# Designing a minibinder against a Paenibacillus RusA endonuclease

The binder covers one face of a target helix, along with a neighbouring strand and nearby loops, a surface that mixes exposed tyrosines and a leucine with charged side chains. The target is a RusA family crossover junction endodeoxyribonuclease from Paenibacillus.

Target sequence: MIKFTVYGEPVAQGRPRASTATGFVKMYDPAKSRHYKDYVRLASREYAPSQPLQGALGLEVIAYRPLTSVIRKSPKKAAAAERGEILPLTSPDADNYLKGITDALKGVMWNDDNQVVDAIVKKRYSAKPRIEISIWEVSA

Starting binder, 86 residues: GEEEEEEEEEEEPELERFALRFVRLAQRLAAEADGLDDEETEALYAFAQAYARAMKSKDPKALRKFARKYNPKEYQELLKKLEKLQ

Modelled complex:
Amino acid sequence: MIKFTVYGEPVAQGRPRASTATGFVKMYDPAKSRHYKDYVRLASREYAPSQPLQGALGLEVIAYRPLTSVIRKSPKKAAAAERGEILPLTSPDADNYLKGITDALKGVMWNDDNQVVDAIVKKRYSAKPRIEISIWEVSA
Amino acid sequence: GEEEEEEEEEEEPELERFALRFVRLAQRLAAEADGLDDEETEALYAFAQAYARAMKSKDPKALRKFARKYNPKEYQELLKKLEKLQ
């Protein structure tokens, strides 16, 4: 099992190109998503195996978003959020975090995304924004 | 023009070690504090992006340009915060 943390506010996968209207372009910033993926890839290098993992893999990503101002200002709410009792119900979607991290780890942890046969993603709040990544071998 | 020398092509391993050390110190700072503020986060992500672009080019001139560009004030401020929390 490979398990590690990358600190910094998680950035979900953005669209690779603008669609229509200027407003939609502002909601999706592919450069920010690409910058974050480069950062995750670099930070993950020290945990990479000497050879990319082979066979069927499981992946879990927990994206810890920063506390909102309301939560941060209340020690009771901040503690509840840290325990996972207050959950983020706003964009970005959980699957976009998973997509971004899967892309970032390709070529570092594995060579082919098809190897990931079990995938789990969670959105959470924390006073320490970060992603937590767990990778394991799936026995056939 | 002069010929490119082999020692310039060897800069990639040194820059990789620098980038990994920089990121590792930033990770430790973030783990010990309440994370990074917005300016620190933006600088760190821009650093990683610029590093990735320079390494992908495999051009010694781009690697030297990266090294000159990304020793500016904002990275020094981040390093000072890393040292302060050690």
């Amino acid at each position: 099992m490979i398990k590690f943390t990358v600190y910094g506010e998680p950035v979900a996968q953005g669209r690779p190109r603008a669609s229509t209207a200027t407003g939609f372009v502002k909601m999706y910033d592919p450069a920010k998503s690409r910058h974050y993926k480069d950062y995750v890839r670099l930070a993950s290098r020290e945990y990479a195996p000497s050879q990319p993992l082979q066979g069927a893999l499981g992946l879990e990503v927990i994206a810890y978003r920063p506390l909102t101002s309301v939560i941060r200002k209340s020690p009771k709410k901040a503690a509840a959020a840290e325990r996972g009792e207050i959950l983020p119900l706003t964009s970005p979607d959980a699957d976009n975090y998973l997509k971004g991290i899967t892309d970032a780890l390709k070529g570092v942890m594995w060579n082919d995304d098809n190897q990931v046969v079990d995938a789990i993603v969670k959105k959470r709040y924390s006073a320490k924004p970060r992603i937590e990544i767990s990778i394991w071998e799936v026995s056939a | 023009g002069e010929e490119e020398e082999e020692e310039e092509e060897e800069e990639e391993p040194e820059l990789e070690r620098f980038a990994l050390r920089f990121v590792r110190l930033a990770q430790r700072l973030a783990a010990e504090a309440d994370g990074l503020d917005d300016e620190e986060t933006e600088a760190l992500y821009a650093f990683a992006q610029a590093y990735a672009r320079a390494m992908k080019s495999k051009d010694p001139k781009a690697l030297r340009k990266f090294a000159r560009k990304y020793n500016p004030k904002e990275y020094q401020e981040l390093l000072k915060k890393l040292e302060k929390l050690q």

All structures and binding effects here come from computation alone, with nothing measured. Each step edits the binder, starting from the best design so far, and edits are dropped unless noted.

## Where the second and third helices meet the target

Step 1 is Arg24→Thr + Leu44→Phe. Arg24 forms a salt bridge with target Glu46, and Leu44 rests on target Tyr39. The variant is predicted to underperform the starting design and has no reliable docked position. Threonine cannot supply the salt bridge, and phenylalanine may crowd the tyrosine.

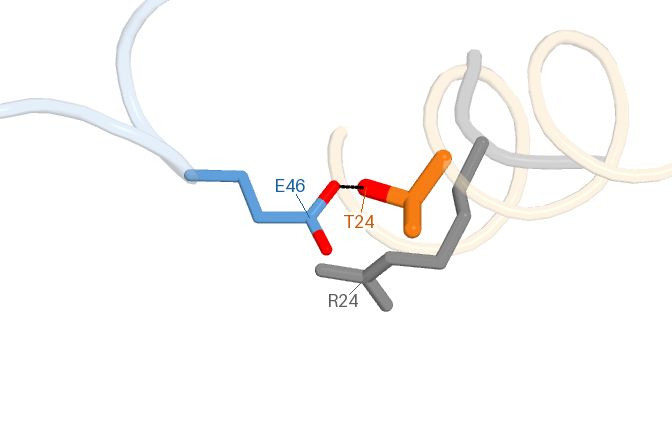
Arg24→Thr near target Glu46, with the old side chain gray, the new one orange and target residues blue. Throughout, dashed lines are the polar contacts of just the one model drawn; the description keeps to bonds found in a majority of the models.

Step 2 is Glu16→Lys + Ala19→Ser + Ala31→Leu + Ala46→Met. On the target, Glu16 pairs with Arg45, Ala19 touches Leu42, Ala31 meets Tyr7 and hydrogen-bonds through its backbone to Lys128, and Ala46 grazes His35. The model expects diminished binding and leaves the complex uncertain. One suspect is the lysine, which replaces attraction to target Arg45 with likely repulsion.

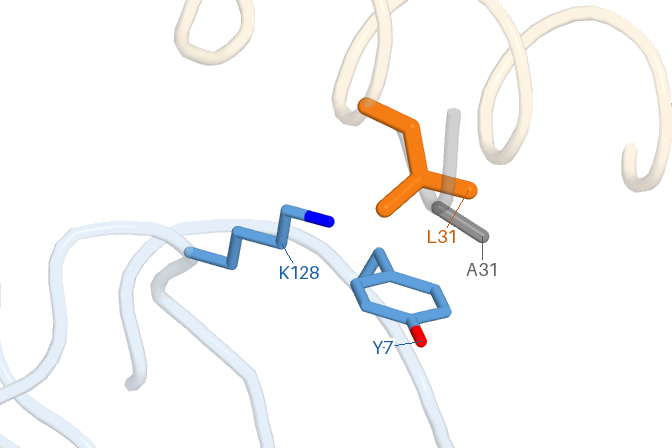
Ala31→Leu beside target Tyr7 and Lys128.

Step 3 is Gln27→Tyr + Ala30→Val. Gln27 packs against target Val6 and Tyr7, hydrogen-bonding to the Tyr7 backbone and to Tyr39, while Ala30 also touches Tyr7. Interaction is predicted to be disfavoured, with no trustworthy binding mode. Glutamine's amide can both donate and accept hydrogen bonds, in a geometry tyrosine probably cannot copy.

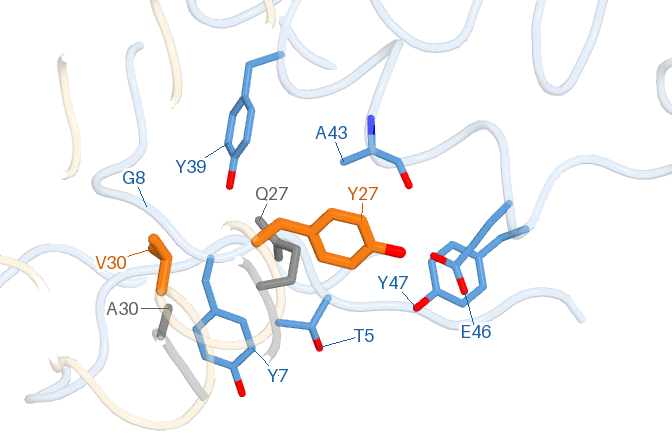
Gln27→Tyr + Ala30→Val near target Tyr7 and Tyr39.

Step 4 is Gln27→Met + Asp34→Ser + Tyr45→Arg + Ala46→Lys. Gln27 makes the bonds just described, Asp34 brushes target Ala127 and Lys128, and Ala46 grazes target His35. Tyr45 lies on the target's His35, Tyr36 and Tyr39 and hydrogen-bonds to its Glu9 backbone. Modelled binding falls short of the starting design, and the placement is unclear. Methionine lacks the amide, and the added positive charges may sit badly near target Lys32.

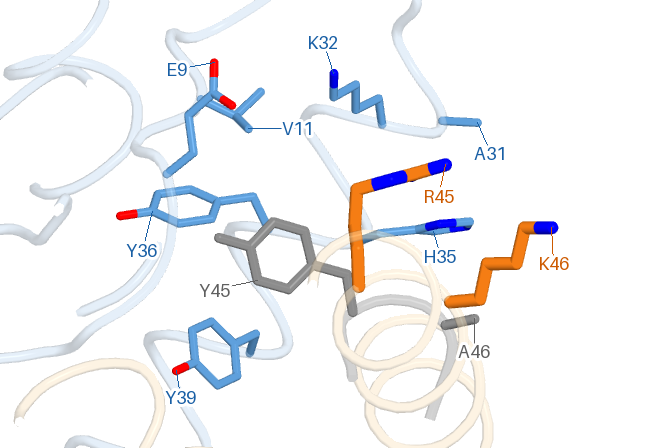
Tyr45→Arg + Ala46→Lys near target Lys32, His35, Tyr36 and Tyr39.

Step 5, Ala19→Trp + Val23→Trp, changes two residues touching target Leu42, with Val23 also reaching target Ala43. Expected binding is diminished, and no convincing complex emerges. Two large rings probably cannot fit where the helices approach so closely.

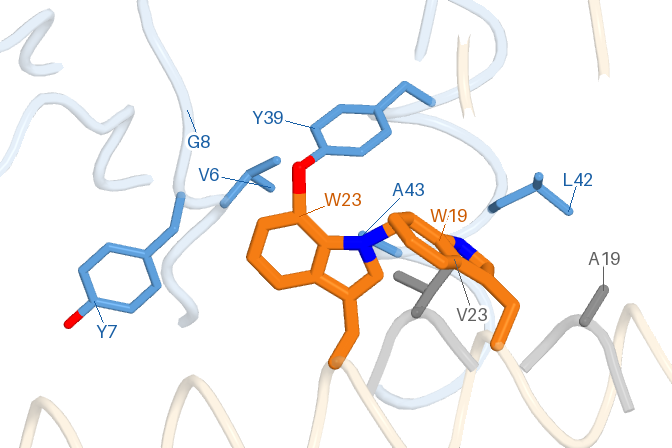
Ala19→Trp + Val23→Trp around target Tyr39, Leu42 and Ala43.

Step 6 is Leu20→Ala + Gln27→Pro. Leu20 only skims target Leu42 and Arg45, whereas Gln27 bonds to target Tyr7 and Tyr39. The prediction disfavours this variant and cannot dock it with confidence. Proline removes the amide and may also kink the helix.

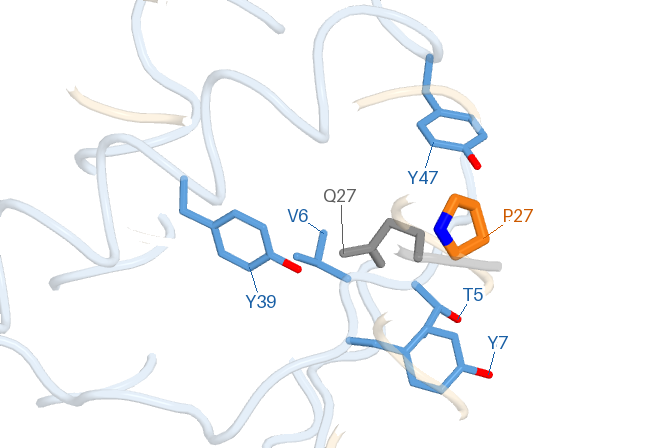
Gln27→Pro beside target Val6, Tyr7 and Tyr39.

## The third helix and the patch around target Leu42

Step 7 is Thr41→Phe + Ala52→Arg. Thr41 has no consistent target contact, and Ala52 touches target Asp38. The variant is predicted to outperform the starting design by a wide margin, and both edits carry forward. Phe41 packs on target Tyr7 and Gly8, while Arg52 forms a salt bridge with target Asp38 despite the like charge of target Arg41 nearby. New packing and a new ion pair plausibly outweigh the loss of binder Tyr45's hydrogen bond, though their shares cannot be separated.

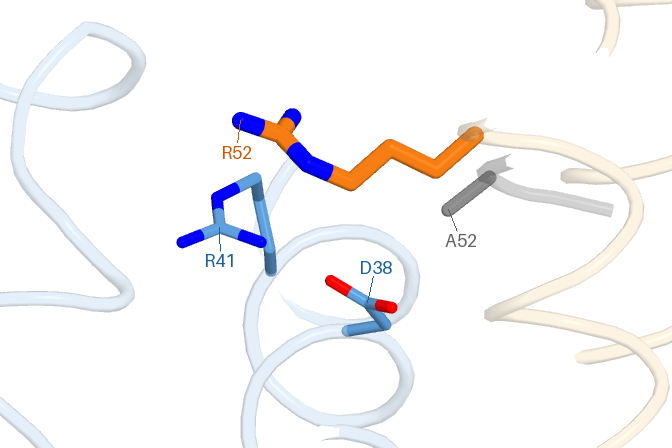
Ala52→Arg beside target Asp38 and Arg41.

Step 8 is Ala19→Val + Glu42→Met + Leu44→Val + Arg52→Lys. In that order, the old residues touch the target's Leu42, Lys32 (faintly), Tyr39, and Asp38 and Arg41. The model expects greatly diminished binding and settles on no clear arrangement. Valine is a poor helix former, and lysine may not reproduce arginine's pairing with target Asp38.

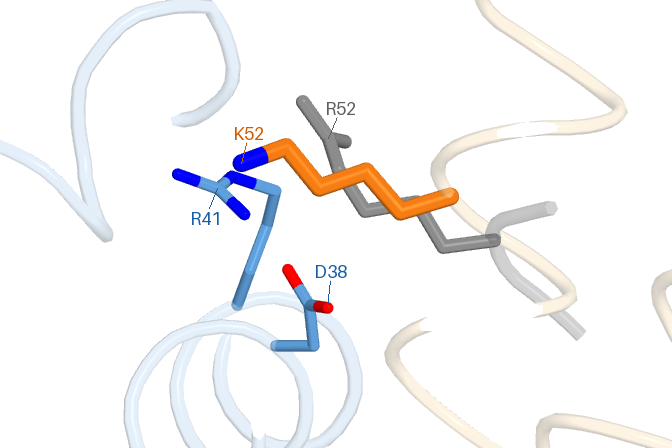
Arg52→Lys beside target Asp38 and Arg41.

Step 9 is Glu16→Phe + Tyr51→Val. Glu16 pairs with target Arg45, and Tyr51 covers target Leu42. Interaction is computed to be less favourable. Phe16 now reaches that leucine, but Val51 loses steady contact, and binder Phe47 and Ala48 leave it too. The thinner cover from the third helix is a likely cost.

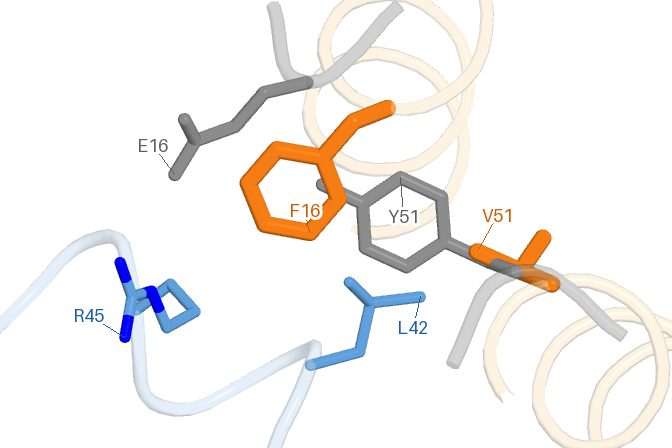
Glu16→Phe + Tyr51→Val near target Leu42 and Arg45.

Step 10 is Ala19→Pro + Ala33→Arg. Ala19 sits against target Leu42, and Ala33 just reaches target Lys128. The variant is predicted to fall far below the best design so far, with no dependable docking. Proline may distort the helix, and arginine brings positive charge toward a lysine.

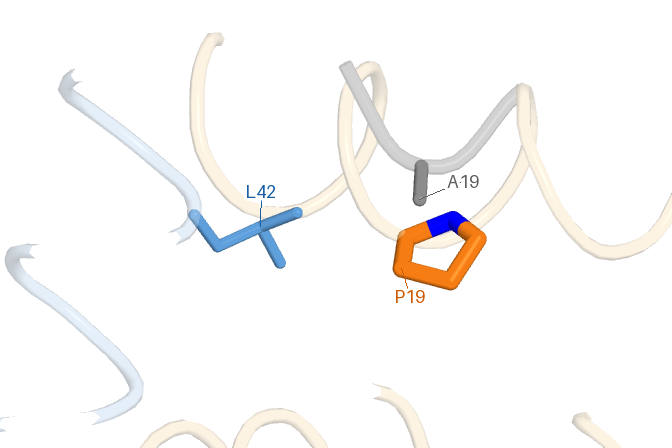
Ala19→Pro beside target Leu42.

## The target's tyrosines and the edges of the site

Step 11 is Ala30→Gly + Tyr45→Arg. Ala30 touches target Tyr7 and makes a backbone hydrogen bond to target Lys128, while Tyr45 covers target His35, Tyr36 and Tyr39. Expected binding drops sharply. Gly30 hardly reaches the tyrosine, and Arg45 keeps the aromatic contacts but lies close to target Lys32. Lost packing and charge repulsion could both contribute.

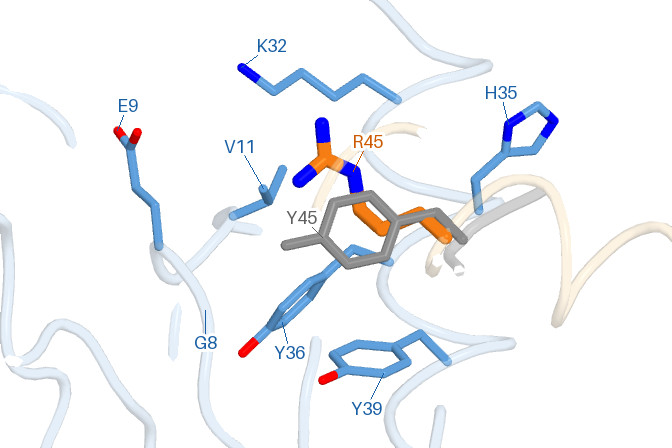
Tyr45→Arg among target Lys32, His35, Tyr36 and Tyr39.

Step 12 is Ala31→Ile + Phe41→Leu. Both old residues touch target Tyr7, and Phe41 also covers target Gly8. Interaction is predicted to be strongly disfavoured, and the binder's position becomes uncertain. Isoleucine may be too bulky here, as leucine may have been in step 2, while Leu41 lacks a flat ring to lay against the target's backbone.

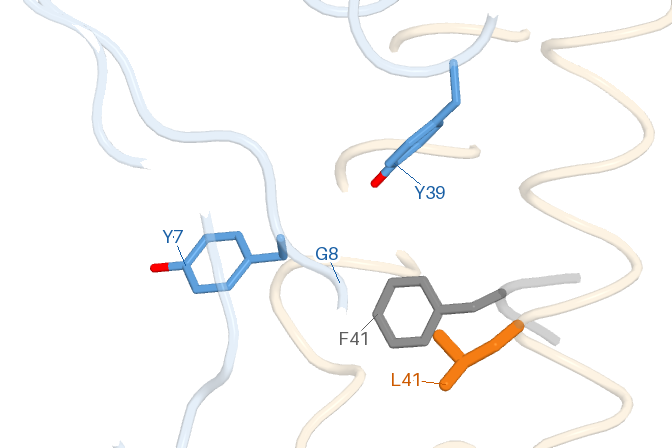
Phe41→Leu near target Tyr7, Gly8 and Tyr39.

Step 13 is Glu16→Leu + Leu20→Met + Leu44→Met + Tyr45→Leu. Glu16 and Leu20 contact target Arg45, by salt bridge and packing respectively. Leu44 rests on target Tyr39, and Tyr45 on target His35, Tyr36 and Tyr39. The variant is predicted to outperform the best design so far, and all four edits carry forward. On the target, Leu16 packs on Arg45, Met20 spans Arg45 and Glu46, Met44 keeps Tyr39, and Leu45 adds Lys32 to the old contacts. Nonpolar packing along the stems of charged side chains may make up for the lost salt bridge.

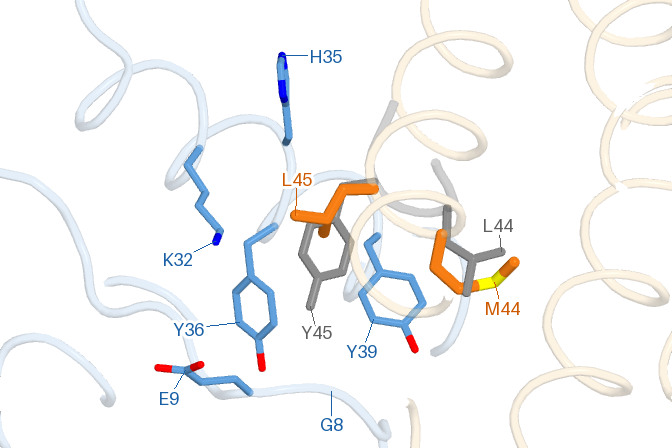
Leu44→Met + Tyr45→Leu against target Lys32, His35, Tyr36 and Tyr39.

Step 14 is Phe41→Trp + Glu42→Ser + Met44→Ile + Gln49→Leu. On the target, Phe41 now covers Gly8, Glu9, Tyr36 and Tyr39, Glu42 pairs with Lys32, Met44 touches Tyr39, and Gln49 touches His35. The model expects much weaker binding. Ser42 loses the salt bridge, and binder Leu36 leaves target Tyr7, but the other new residues keep their partners. These contacts do not fully explain so large a drop.

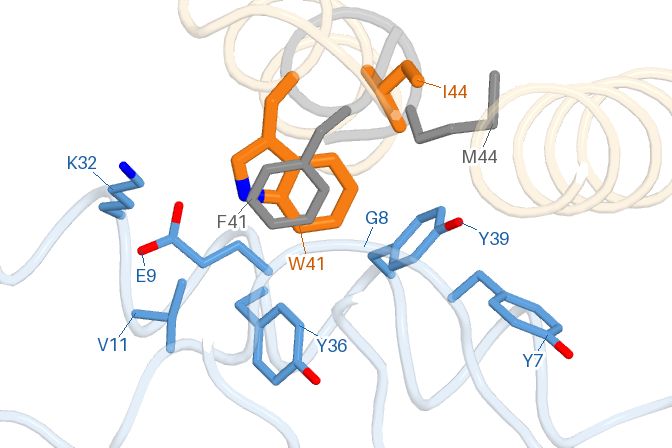
Phe41→Trp + Met44→Ile near target Gly8, Glu9, Tyr36 and Tyr39.

Step 15 is Leu16→Phe + Tyr51→Glu, replacing residues that pack on target Arg45 and Leu42 respectively. Interaction is predicted to be disfavoured. Phe16 finds no steady partner, and Glu51 still touches the leucine, where a carboxylate is probably a poor substitute for a ring.

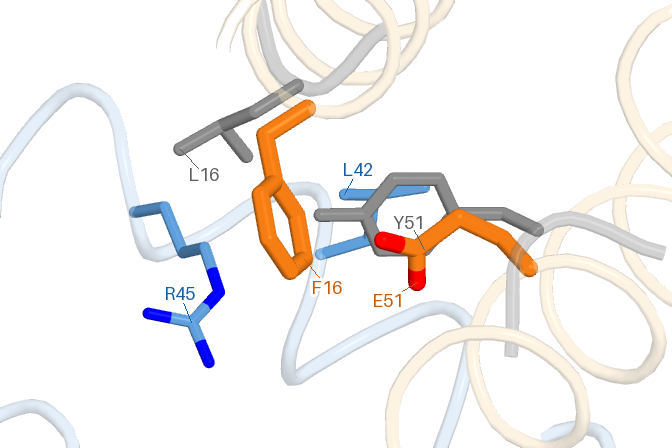
Leu16→Phe + Tyr51→Glu near target Leu42 and Arg45.

Step 16 is Glu12→Tyr + Ala48→Gly. Glu12, in a loop, has no lasting target contact, while Ala48 packs on target Asp38 and Tyr39. The variant is predicted to beat the best design so far, and both edits stay. Tyr12 makes no steady contact either, and Gly48 only brushes the aspartate. Binder Glu9 gains a salt bridge with target Arg45, while binder Glu42 loses its own with target Lys32. A small repositioning may be involved, but the contacts leave the gain unexplained.

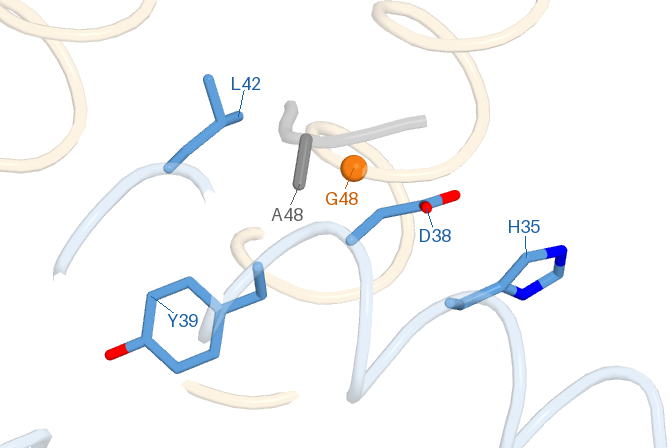
Ala48→Gly near target His35, Asp38, Tyr39 and Leu42.

## The whole interface

The best design overall combines steps 7, 13 and 16. It has a confidently modelled interface and is predicted to bind far better than the start.

Final binder: GEEEEEEEEEEYPELLRFAMRFVRLAQRLAAEADGLDDEEFEAMLAFGQAYRRAMKSKDPKALRKFARKYNPKEYQELLKKLEKLQ

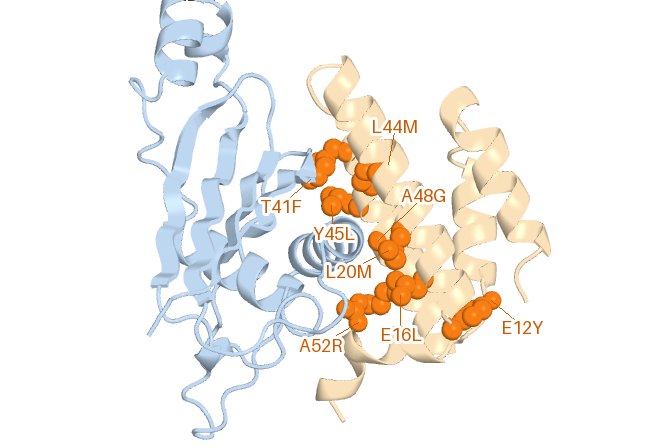
The final complex, with the target pale blue, the binder pale orange and side chains that differ from the start as orange spheres.

Because every step combines edits, preferences at single positions remain inferences. Around target Tyr7 and Tyr39, the predictions favour the binder's Gln27 for hydrogen bonds, small alanines at 30 and 31, and Phe41 against the nearby loop. Binder Met44 and Leu45 supply nonpolar packing on the aromatic face of the target helix.

Target Leu42 appears to want close cover from the binder's Ala19, Val23, Phe47 and Tyr51. At the edges, the favoured design pairs binder Arg52 with target Asp38 and binder Arg24 with target Glu46. Target Arg45 takes a salt bridge from binder Glu9 and packing from binder Leu16 and Met20.

The predictions argue against prolines in the binder's second helix, extra bulk at its positions 19, 23, 30 and 31, and replacing its Gln27, Phe41 or Tyr51. They also discourage positive charge facing the target's Lys32 or Arg45.